Editing a nanobody against a nuclear transport factor 2 family protein

The starting design is a nanobody that lays its CDR3 loop across strands, a helix and loops of the target, with CDR1 and CDR2 touching alongside. The target is a nuclear transport factor 2 family protein from Nocardiopsaceae, possibly a single domain of it. All structures and changes in binding described here come from computer prediction, with no laboratory measurement.

Target sequence: MTVEKEAGPRLDVDTLRHAVEDRDSEAMLSLFTEDAEYELINRNAPPGSPHALHGREEIGAAVRDVFSRDMTHELVSVVIEEDHAAYEELCTYPDGSRVLAIAMLDLTDGRIASCRTIEAWDE

Starting nanobody: QVQLQESGGGLVQAGGSLRLSCAASGNVSSNYVYGWYRQAPGKERELVASISSGGSTYYADSVKGRFTISRDNAKNTVYLQMNSLKPEDTAVYYCAAQRAGLFVIFRTDTKYYDYWGQGTQVTVSS

Backbone model:
Amino acid sequence: MTVEKEAGPRLDVDTLRHAVEDRDSEAMLSLFTEDAEYELINRNAPPGSPHALHGREEIGAAVRDVFSRDMTHELVSVVIEEDHAAYEELCTYPDGSRVLAIAMLDLTDGRIASCRTIEAWDE
Amino acid sequence: QVQLQESGGGLVQAGGSLRLSCAASGNVSSNYVYGWYRQAPGKERELVASISSGGSTYYADSVKGRFTISRDNAKNTVYLQMNSLKPEDTAVYYCAAQRAGLFVIFRTDTKYYDYWGQGTQVTVSS
Repeated sequence: MTVEKEAGPRLDVDTLRHAVEDRDSEAMLSLFTEDAEYELINRNAPPGSPHALHGREEIGAAVRDVFSRDMTHELVSVVIEEDHAAYEELCTYPDGSRVLAIAMLDLTDGRIASCRTIEAWDE
Repeated sequence: QVQLQESGGGLVQAGGSLRLSCAASGNVSSNYVYGWYRQAPGKERELVASISSGGSTYYADSVKGRFTISRDNAKNTVYLQMNSLKPEDTAVYYCAAQRAGLFVIFRTDTKYYDYWGQGTQVTVSS
């Protein structure tokens, strides 16, 4: 007799796509655990001095700031594994300049417990 | 490339108010963090306040409650309203711009600011 392991909750990609592409901050925050850790690495926050946000409150303030801007967001790709995920987001400002972000996610019960994002932008 | 031009400096009595303006031109994408720095004689430049394209702000402890940074995105202009001025606020005030990605990172080190204005003198007499 073989007992198959029941699959746990997965990242809700439909909600992620909606949150990103419609700039829905509450939907985005619903994907995070309450005590999630967020780390950002970019030109202004190099690996030796990354930018960190702790918990849904700090992450929420940052997400609301980004989503308040007059820019478009496209969820370019998503890769899902059991306890991990990654997604690629392309954001475009009205003048055509772009920001590309790739986020690596650790999941707990299908929700983001930790996120590390690397971003690059047009000069 | 963004170019920055300050205006609004001058002489004011202690307790008075002054409003600085910084007009940005050139490639004025909305992903800049703009900041006001000041440099008093014999001192290093210090960040006074900064503001993101989305309106999030940062203030140095020495000016909280007295200074307000704001921006008019349609005019690409950043303002610093300075109230309850003290002689210790006397300095050259500089507008600066940091090229930023999506998330706002409020850095105080000048190396994170790529573009600088020429400065405007503020003198607070006792």

Numbering runs sequentially along each chain, not by an antibody scheme. In CDR3, the binder's L102 rests against target V66, M71, C91, V99 and E119, and its F103 against target Y38, L40, L53, A62 and V66. Binder R99, R107 and Y112 gather around the target's N44, and binder D114 forms a salt bridge with target R43. CDR1 leans on the target's Y93, while CDR2 hydrogen-bonds to the target's D65 and R69. Edits always refer to the binder, and each design is made from the current lead and compared with it.

The first design carries N27→D in CDR1 and is predicted to bind about as tightly as the start. The asparagine only grazes the target's D95, and the aspartate puts a second negative charge near it. Any repulsion seems to matter little at this edge, and the edit is not kept.

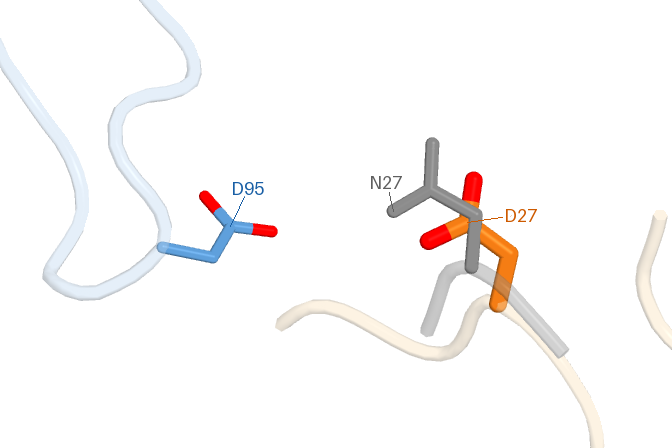
N27→D beside target D95, with the old side chain gray, the new one orange and target residues blue. The close-ups each come from a single predicted structure, whose polar contacts are dashed; the discussion ignores those that don't recur across predictions.

With S29→R in CDR1 and L102→N in CDR3, the nanobody is predicted to bind more tightly. Where serine hardly reached the target, arginine lies against target S97 and hydrogen-bonds to the backbone of target E123. N102 gives up leucine's packing on target M71 and E119, but keeps the backbone hydrogen bonds to R69 and E119 and adds a bond to the target's Y93. Binder R99 slips off target W121. Either new hydrogen bond could be behind the gain, and both edits enter the current lead.

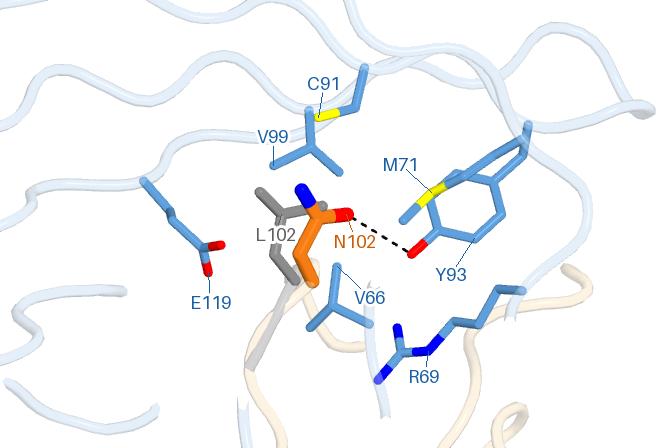
L102→N among target V66, R69, M71, C91, Y93, V99 and E119.

G54→S, in CDR2, is predicted to bind more tightly. Glycine bonded to the target's D65 through its backbone, and serine also hydrogen-bonds to that aspartate, a natural partner for a hydroxyl. Yet binder S52 and S56 lose their bonds to D65, and binder S53 loses its bond to target R69, so the contacts do not explain the improvement. S54 is carried forward.

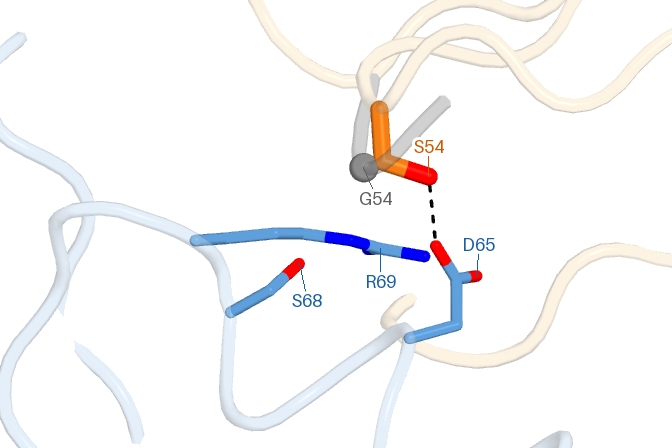
G54→S near target D65, S68 and R69.

Next come S56→I in CDR2 and R99→H in CDR3, and the prediction is tighter binding. Isoleucine packs against the target's D65, which serine only brushed. Arginine had a salt bridge with target E123 but also sat near the positive target R43. Histidine keeps the backbone bond to target N44 and packs on W121 and E123, while binder I105 loses its contact with N44. Better packing and less repulsion may outweigh the lost salt bridge. Both edits join the current lead.

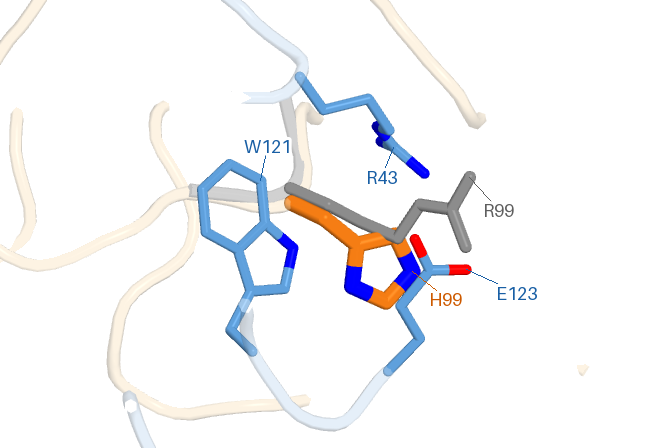
R99→H with target R43, W121 and E123.

A100→G in CDR3 leaves predicted binding essentially unchanged. Both residues make only glancing contact with the target's N44 and W121, so the methyl group appears to contribute little. The current lead keeps alanine.

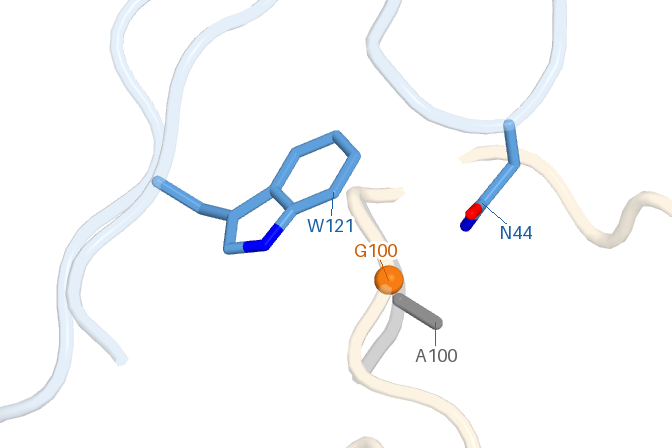
A100→G near target N44 and W121.

A design combining S30→T, Y32→M and V33→L in CDR1 with Y58→K in CDR2 is predicted to bind more tightly. T30 keeps the backbone hydrogen bond to target D95 but loses serine's additional bond to it. The other three positions have no lasting contact with the target before or after. Elsewhere, binder N31 gains a hydrogen bond to target Y93, and binder Q98 gains one to target N44. The edits may act indirectly by settling the loops, though none can be singled out. All four pass into the current lead.

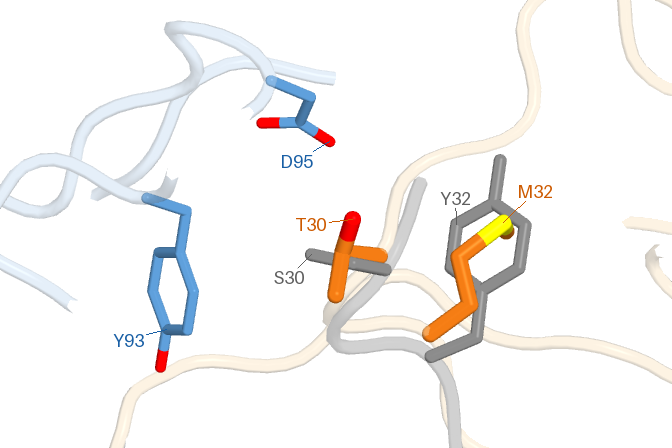
S30→T and Y32→M with target Y93 and D95.

The combination of T30→P, S54→P, F103→L and Y112→W is predicted to bind much more weakly. The prolines pack against the target but lose the hydrogen bonds from position 30 to target D95 and from position 54 to target D65. Proline has no backbone NH to donate, and it also constrains a loop's shape. L103 no longer reaches target L53 or V66, while W112 covers target N44 and P46 as tyrosine did. Binder N31 loses its bond to Y93, and binder I56 leaves D65. Any of these losses could contribute, and the design is set aside.

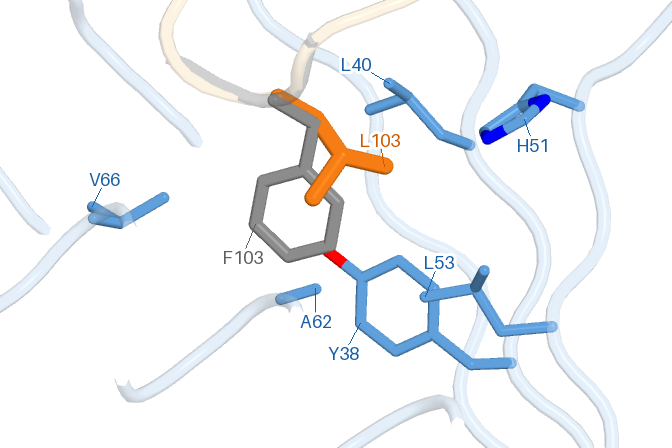
F103→L among target Y38, L40, H51, L53, A62 and V66.

Making T30→V, S54→R, A100→G and Y112→F together gives a design predicted to bind more weakly. V30 retains the backbone bond to target D95, F112 still packs on target N44 and P46, and G100 remains marginal. R54 trades the bond to target D65 for one to S68 and brings its positive charge close to the target's R69, a plausible cost. Binder N31 also loses its bond to target Y93, and binder F103 its contact with target V66. The current lead stands.

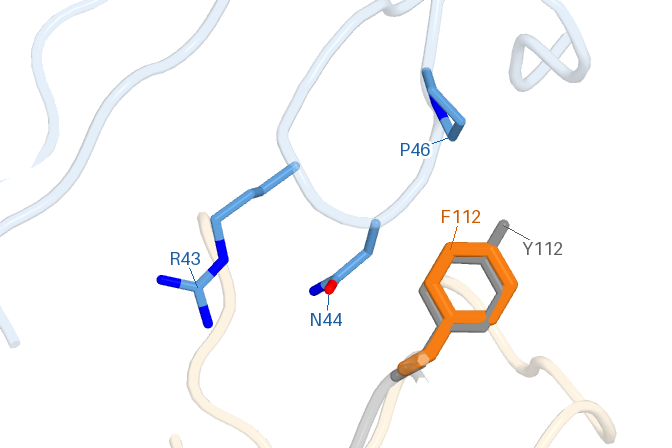
Y112→F with target R43, N44 and P46.

For R29→G, S54→V, I56→V and D114→E, predicted binding is much weaker. No reliable bound arrangement emerges, so there are no new contacts to read. Glycine cannot match arginine's reach to target S97 and E123, valine has no hydroxyl for target D65, and glutamate lengthens the side chain that pairs with target R43. These are only possible causes, and no edit is retained.

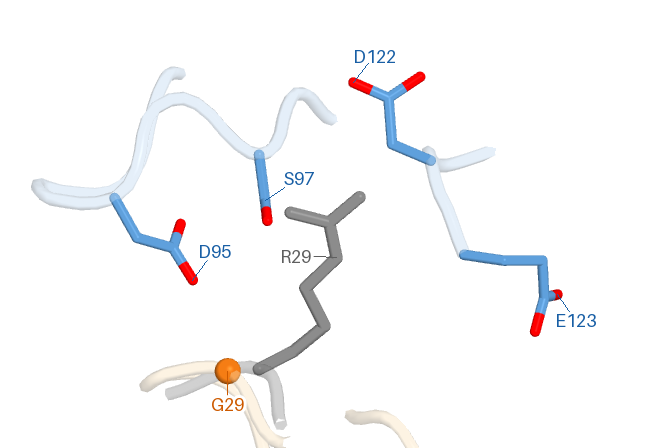
R29→G near target D95, S97, D122 and E123.

The CDR3 pair H99→R and G101→N is also predicted to bind much more weakly, and its placement on the target is uncertain. Arginine at 99 sat at the interface in earlier leads, which casts more suspicion on the asparagine. G101 lies close to target R69, Y93, E119 and W121, where a side chain may not fit, and glycine also permits backbone turns that other residues resist. Both edits are dropped.

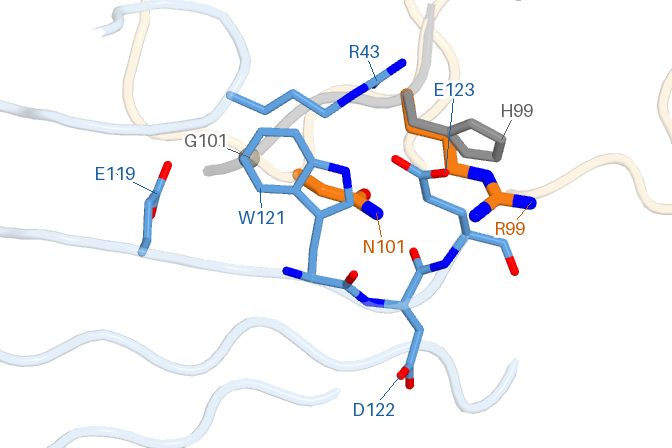
H99→R and G101→N, laid onto the earlier design's pose, with target R43, E119, W121 and E123.

Another design brings together R29→Q, N31→A, S54→N and V104→I, and is predicted to bind far more weakly. Its position cannot be modelled with confidence. In the current lead, R29 reaches target E123 and N31 bonds to target Y93, so these edits disturb two CDR1 attachments at once, while V104 only skims the target. Blame cannot be divided, and the current lead is unchanged.

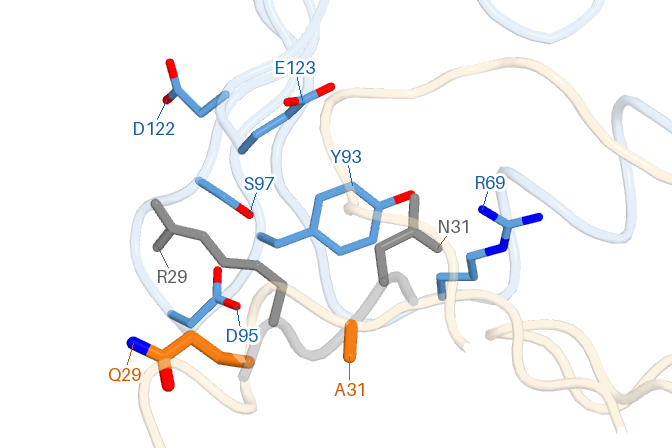
R29→Q and N31→A, laid onto the earlier design's pose, with target Y93, D95, S97 and E123.

N31→E with G101→N is predicted to bind much more weakly, again without a dependable placement. Glutamate replaces the amide that bonded to target Y93 with a negative charge, in a loop that lies against the acidic target D95. This is also a second loss involving N101, which strengthens the suspicion without proving it. Neither edit is kept.

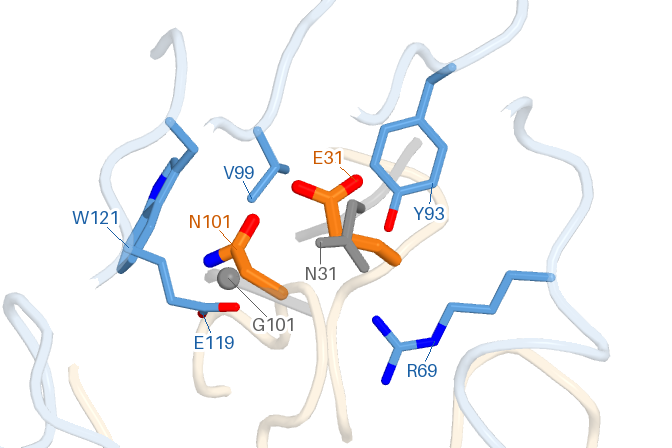
G101→N and N31→E with target R69, Y93, V99, E119 and W121.

On its own, F103→L is predicted to bind about as well as the current lead. Leucine keeps the packing on target Y38 and L40 while letting go of L53, A62 and V66. A smaller hydrophobic side chain therefore seems sufficient, and this edit alone is unlikely to explain the large loss in the design with two prolines. Phenylalanine stays.

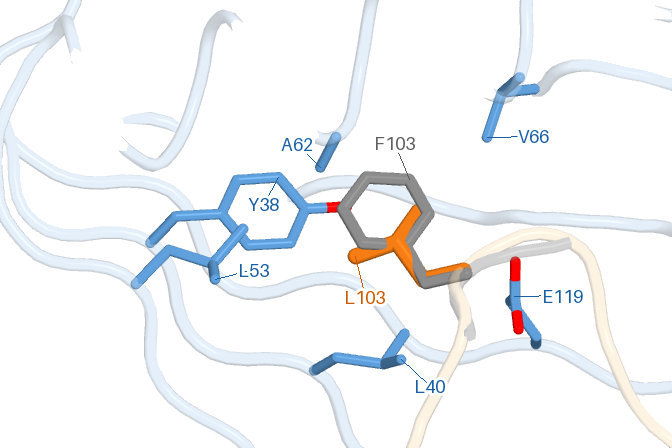
F103→L with target Y38, L40, L53, A62 and V66.

When R29→Q, T30→R, S53→R and G101→S are combined, the nanobody is predicted to bind much more weakly. Q29 bonds to the backbone of target D122 in place of E123, and R30 loses hold of target D95. R53 packs against the target's R69, bringing two positive charges together. S101 presses on target W121, while its neighbour, binder N102, loses the bond to target Y93, and binder I56 comes off target D65. Repulsion and a shifted CDR3 could both contribute. The design is discarded.

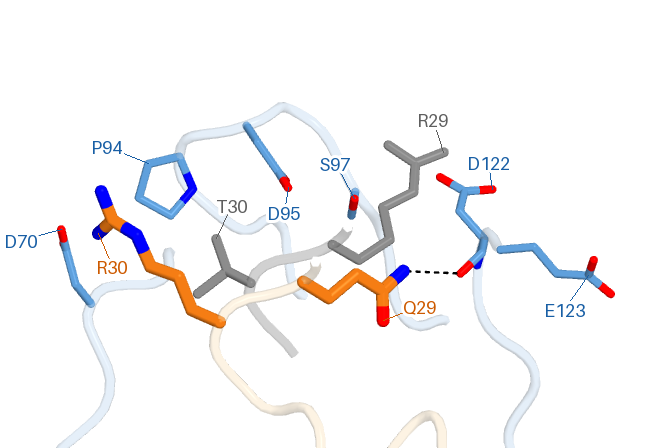
R29→Q and T30→R with target P94, D95, S97, D122 and E123.

The CDR3 edits H99→W, G101→N, F103→S and Y112→S yield much weaker predicted binding. The model finds no trustworthy way to seat this design. The serines remove rings that covered the target's Y38 and L40 and its N44 and P46, while positions 99 and 101 gain bulk near target W121. Lost packing and crowding are both plausible, and nothing is carried forward.

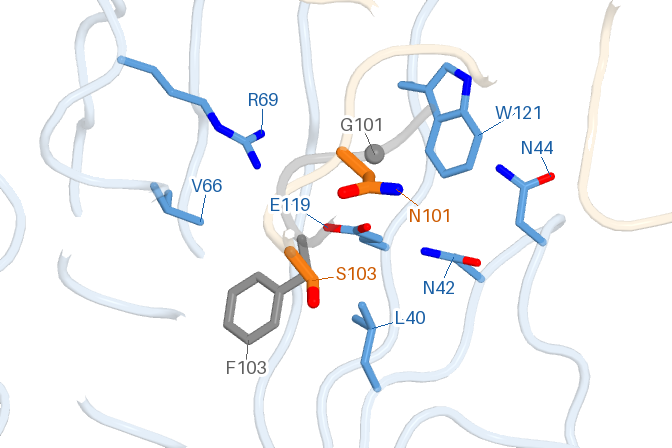
F103→S and G101→N with target L40, N44, V66, R69, E119 and W121.

S54→N alone makes no appreciable difference to predicted binding. Asparagine hydrogen-bonds to the target's D65 as serine does, suggesting that either small polar residue serves. It also points toward the other edits in the earlier weak design that contained N54. The current lead retains serine.

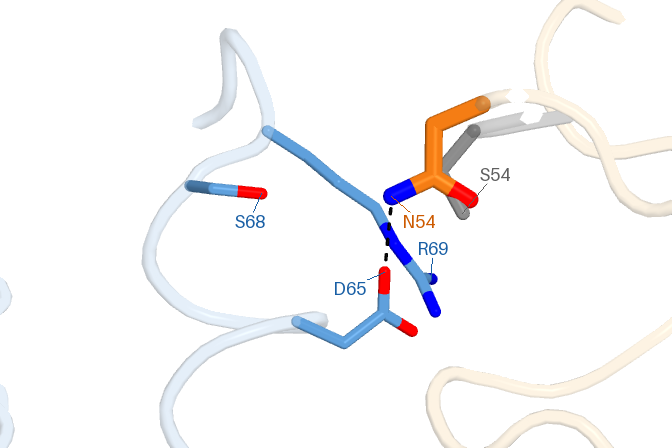
S54→N near target D65, S68 and R69.

With R107→M and Y112→M in CDR3, the design is predicted to bind much more weakly. Arginine hydrogen-bonded to the backbone of target N44 and S49, and made a further bond to S49. Methionine cannot supply these bonds and only packs on N44. M112 also touches N44 but loses tyrosine's contact with target P46. Binder Q98 and N31 lose their bonds to target N44 and Y93, although binder R29 gains packing on target E123. This target loop seems to need polar partners and a flat ring, but the two edits cannot be separated. Neither is adopted.

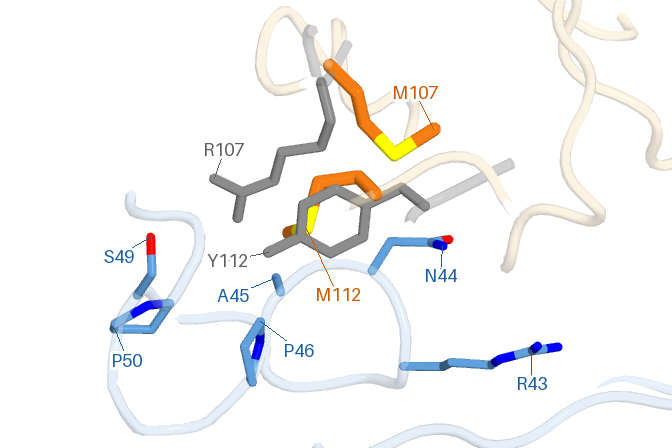
R107→M and Y112→M with target R43, N44, A45, P46, S49 and P50.

The best design overall carries S29→R, S30→T, Y32→M, V33→L, G54→S, S56→I, Y58→K, R99→H and L102→N. It is predicted to bind much more tightly than the start, with a confidently modelled interface.

Final nanobody: QVQLQESGGGLVQAGGSLRLSCAASGNVRTNMLYGWYRQAPGKERELVASISSSGITKYADSVKGRFTISRDNAKNTVYLQMNSLKPEDTAVYYCAAQHAGNFVIFRTDTKYYDYWGQGTQVTVSS

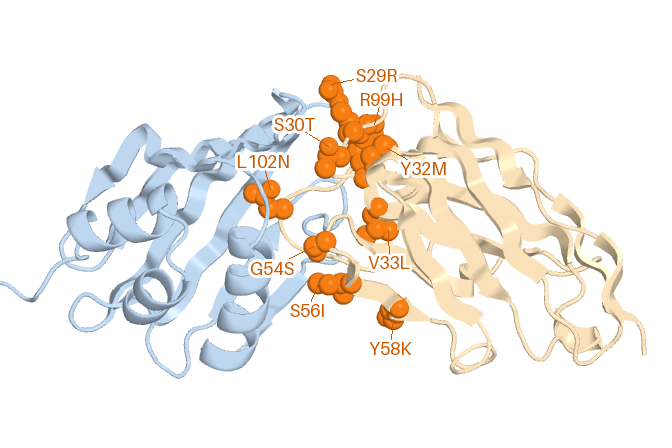
The final complex, with the target pale blue, the binder pale orange and side chains that differ from the start as orange spheres.

The predictions favor a binder whose CDR3 carries most of the interface. Position 103 suits a hydrophobic side chain, phenylalanine or leucine, against target Y38 and L40. Beside it, N102 bonds to target Y93 and anchors its backbone to R69 and E119, while H99 packs on target W121 and E123. The target loop from R43 to S49 is met by hydrogen-bonding residues at binder 98 and 107, an aromatic ring at 112 and an aspartate at 114. In CDR2, the predictions favor serine or asparagine at 54 and isoleucine at 56, both facing target D65. In CDR1, they favor R29 reaching the backbone of target E123, T30 bonding to D95 and N31 bonding to Y93.

The warnings are less certain because they come from combined edits. The predictions favor keeping glycine at 101 and arginine at 29, since every design that replaces either in the lead is predicted to bind much more weakly. They also argue against prolines at 30 and 54, arginines at 53 or 54 beside the target's R69, and stripping the hydrogen bonds and ring from positions 107 and 112.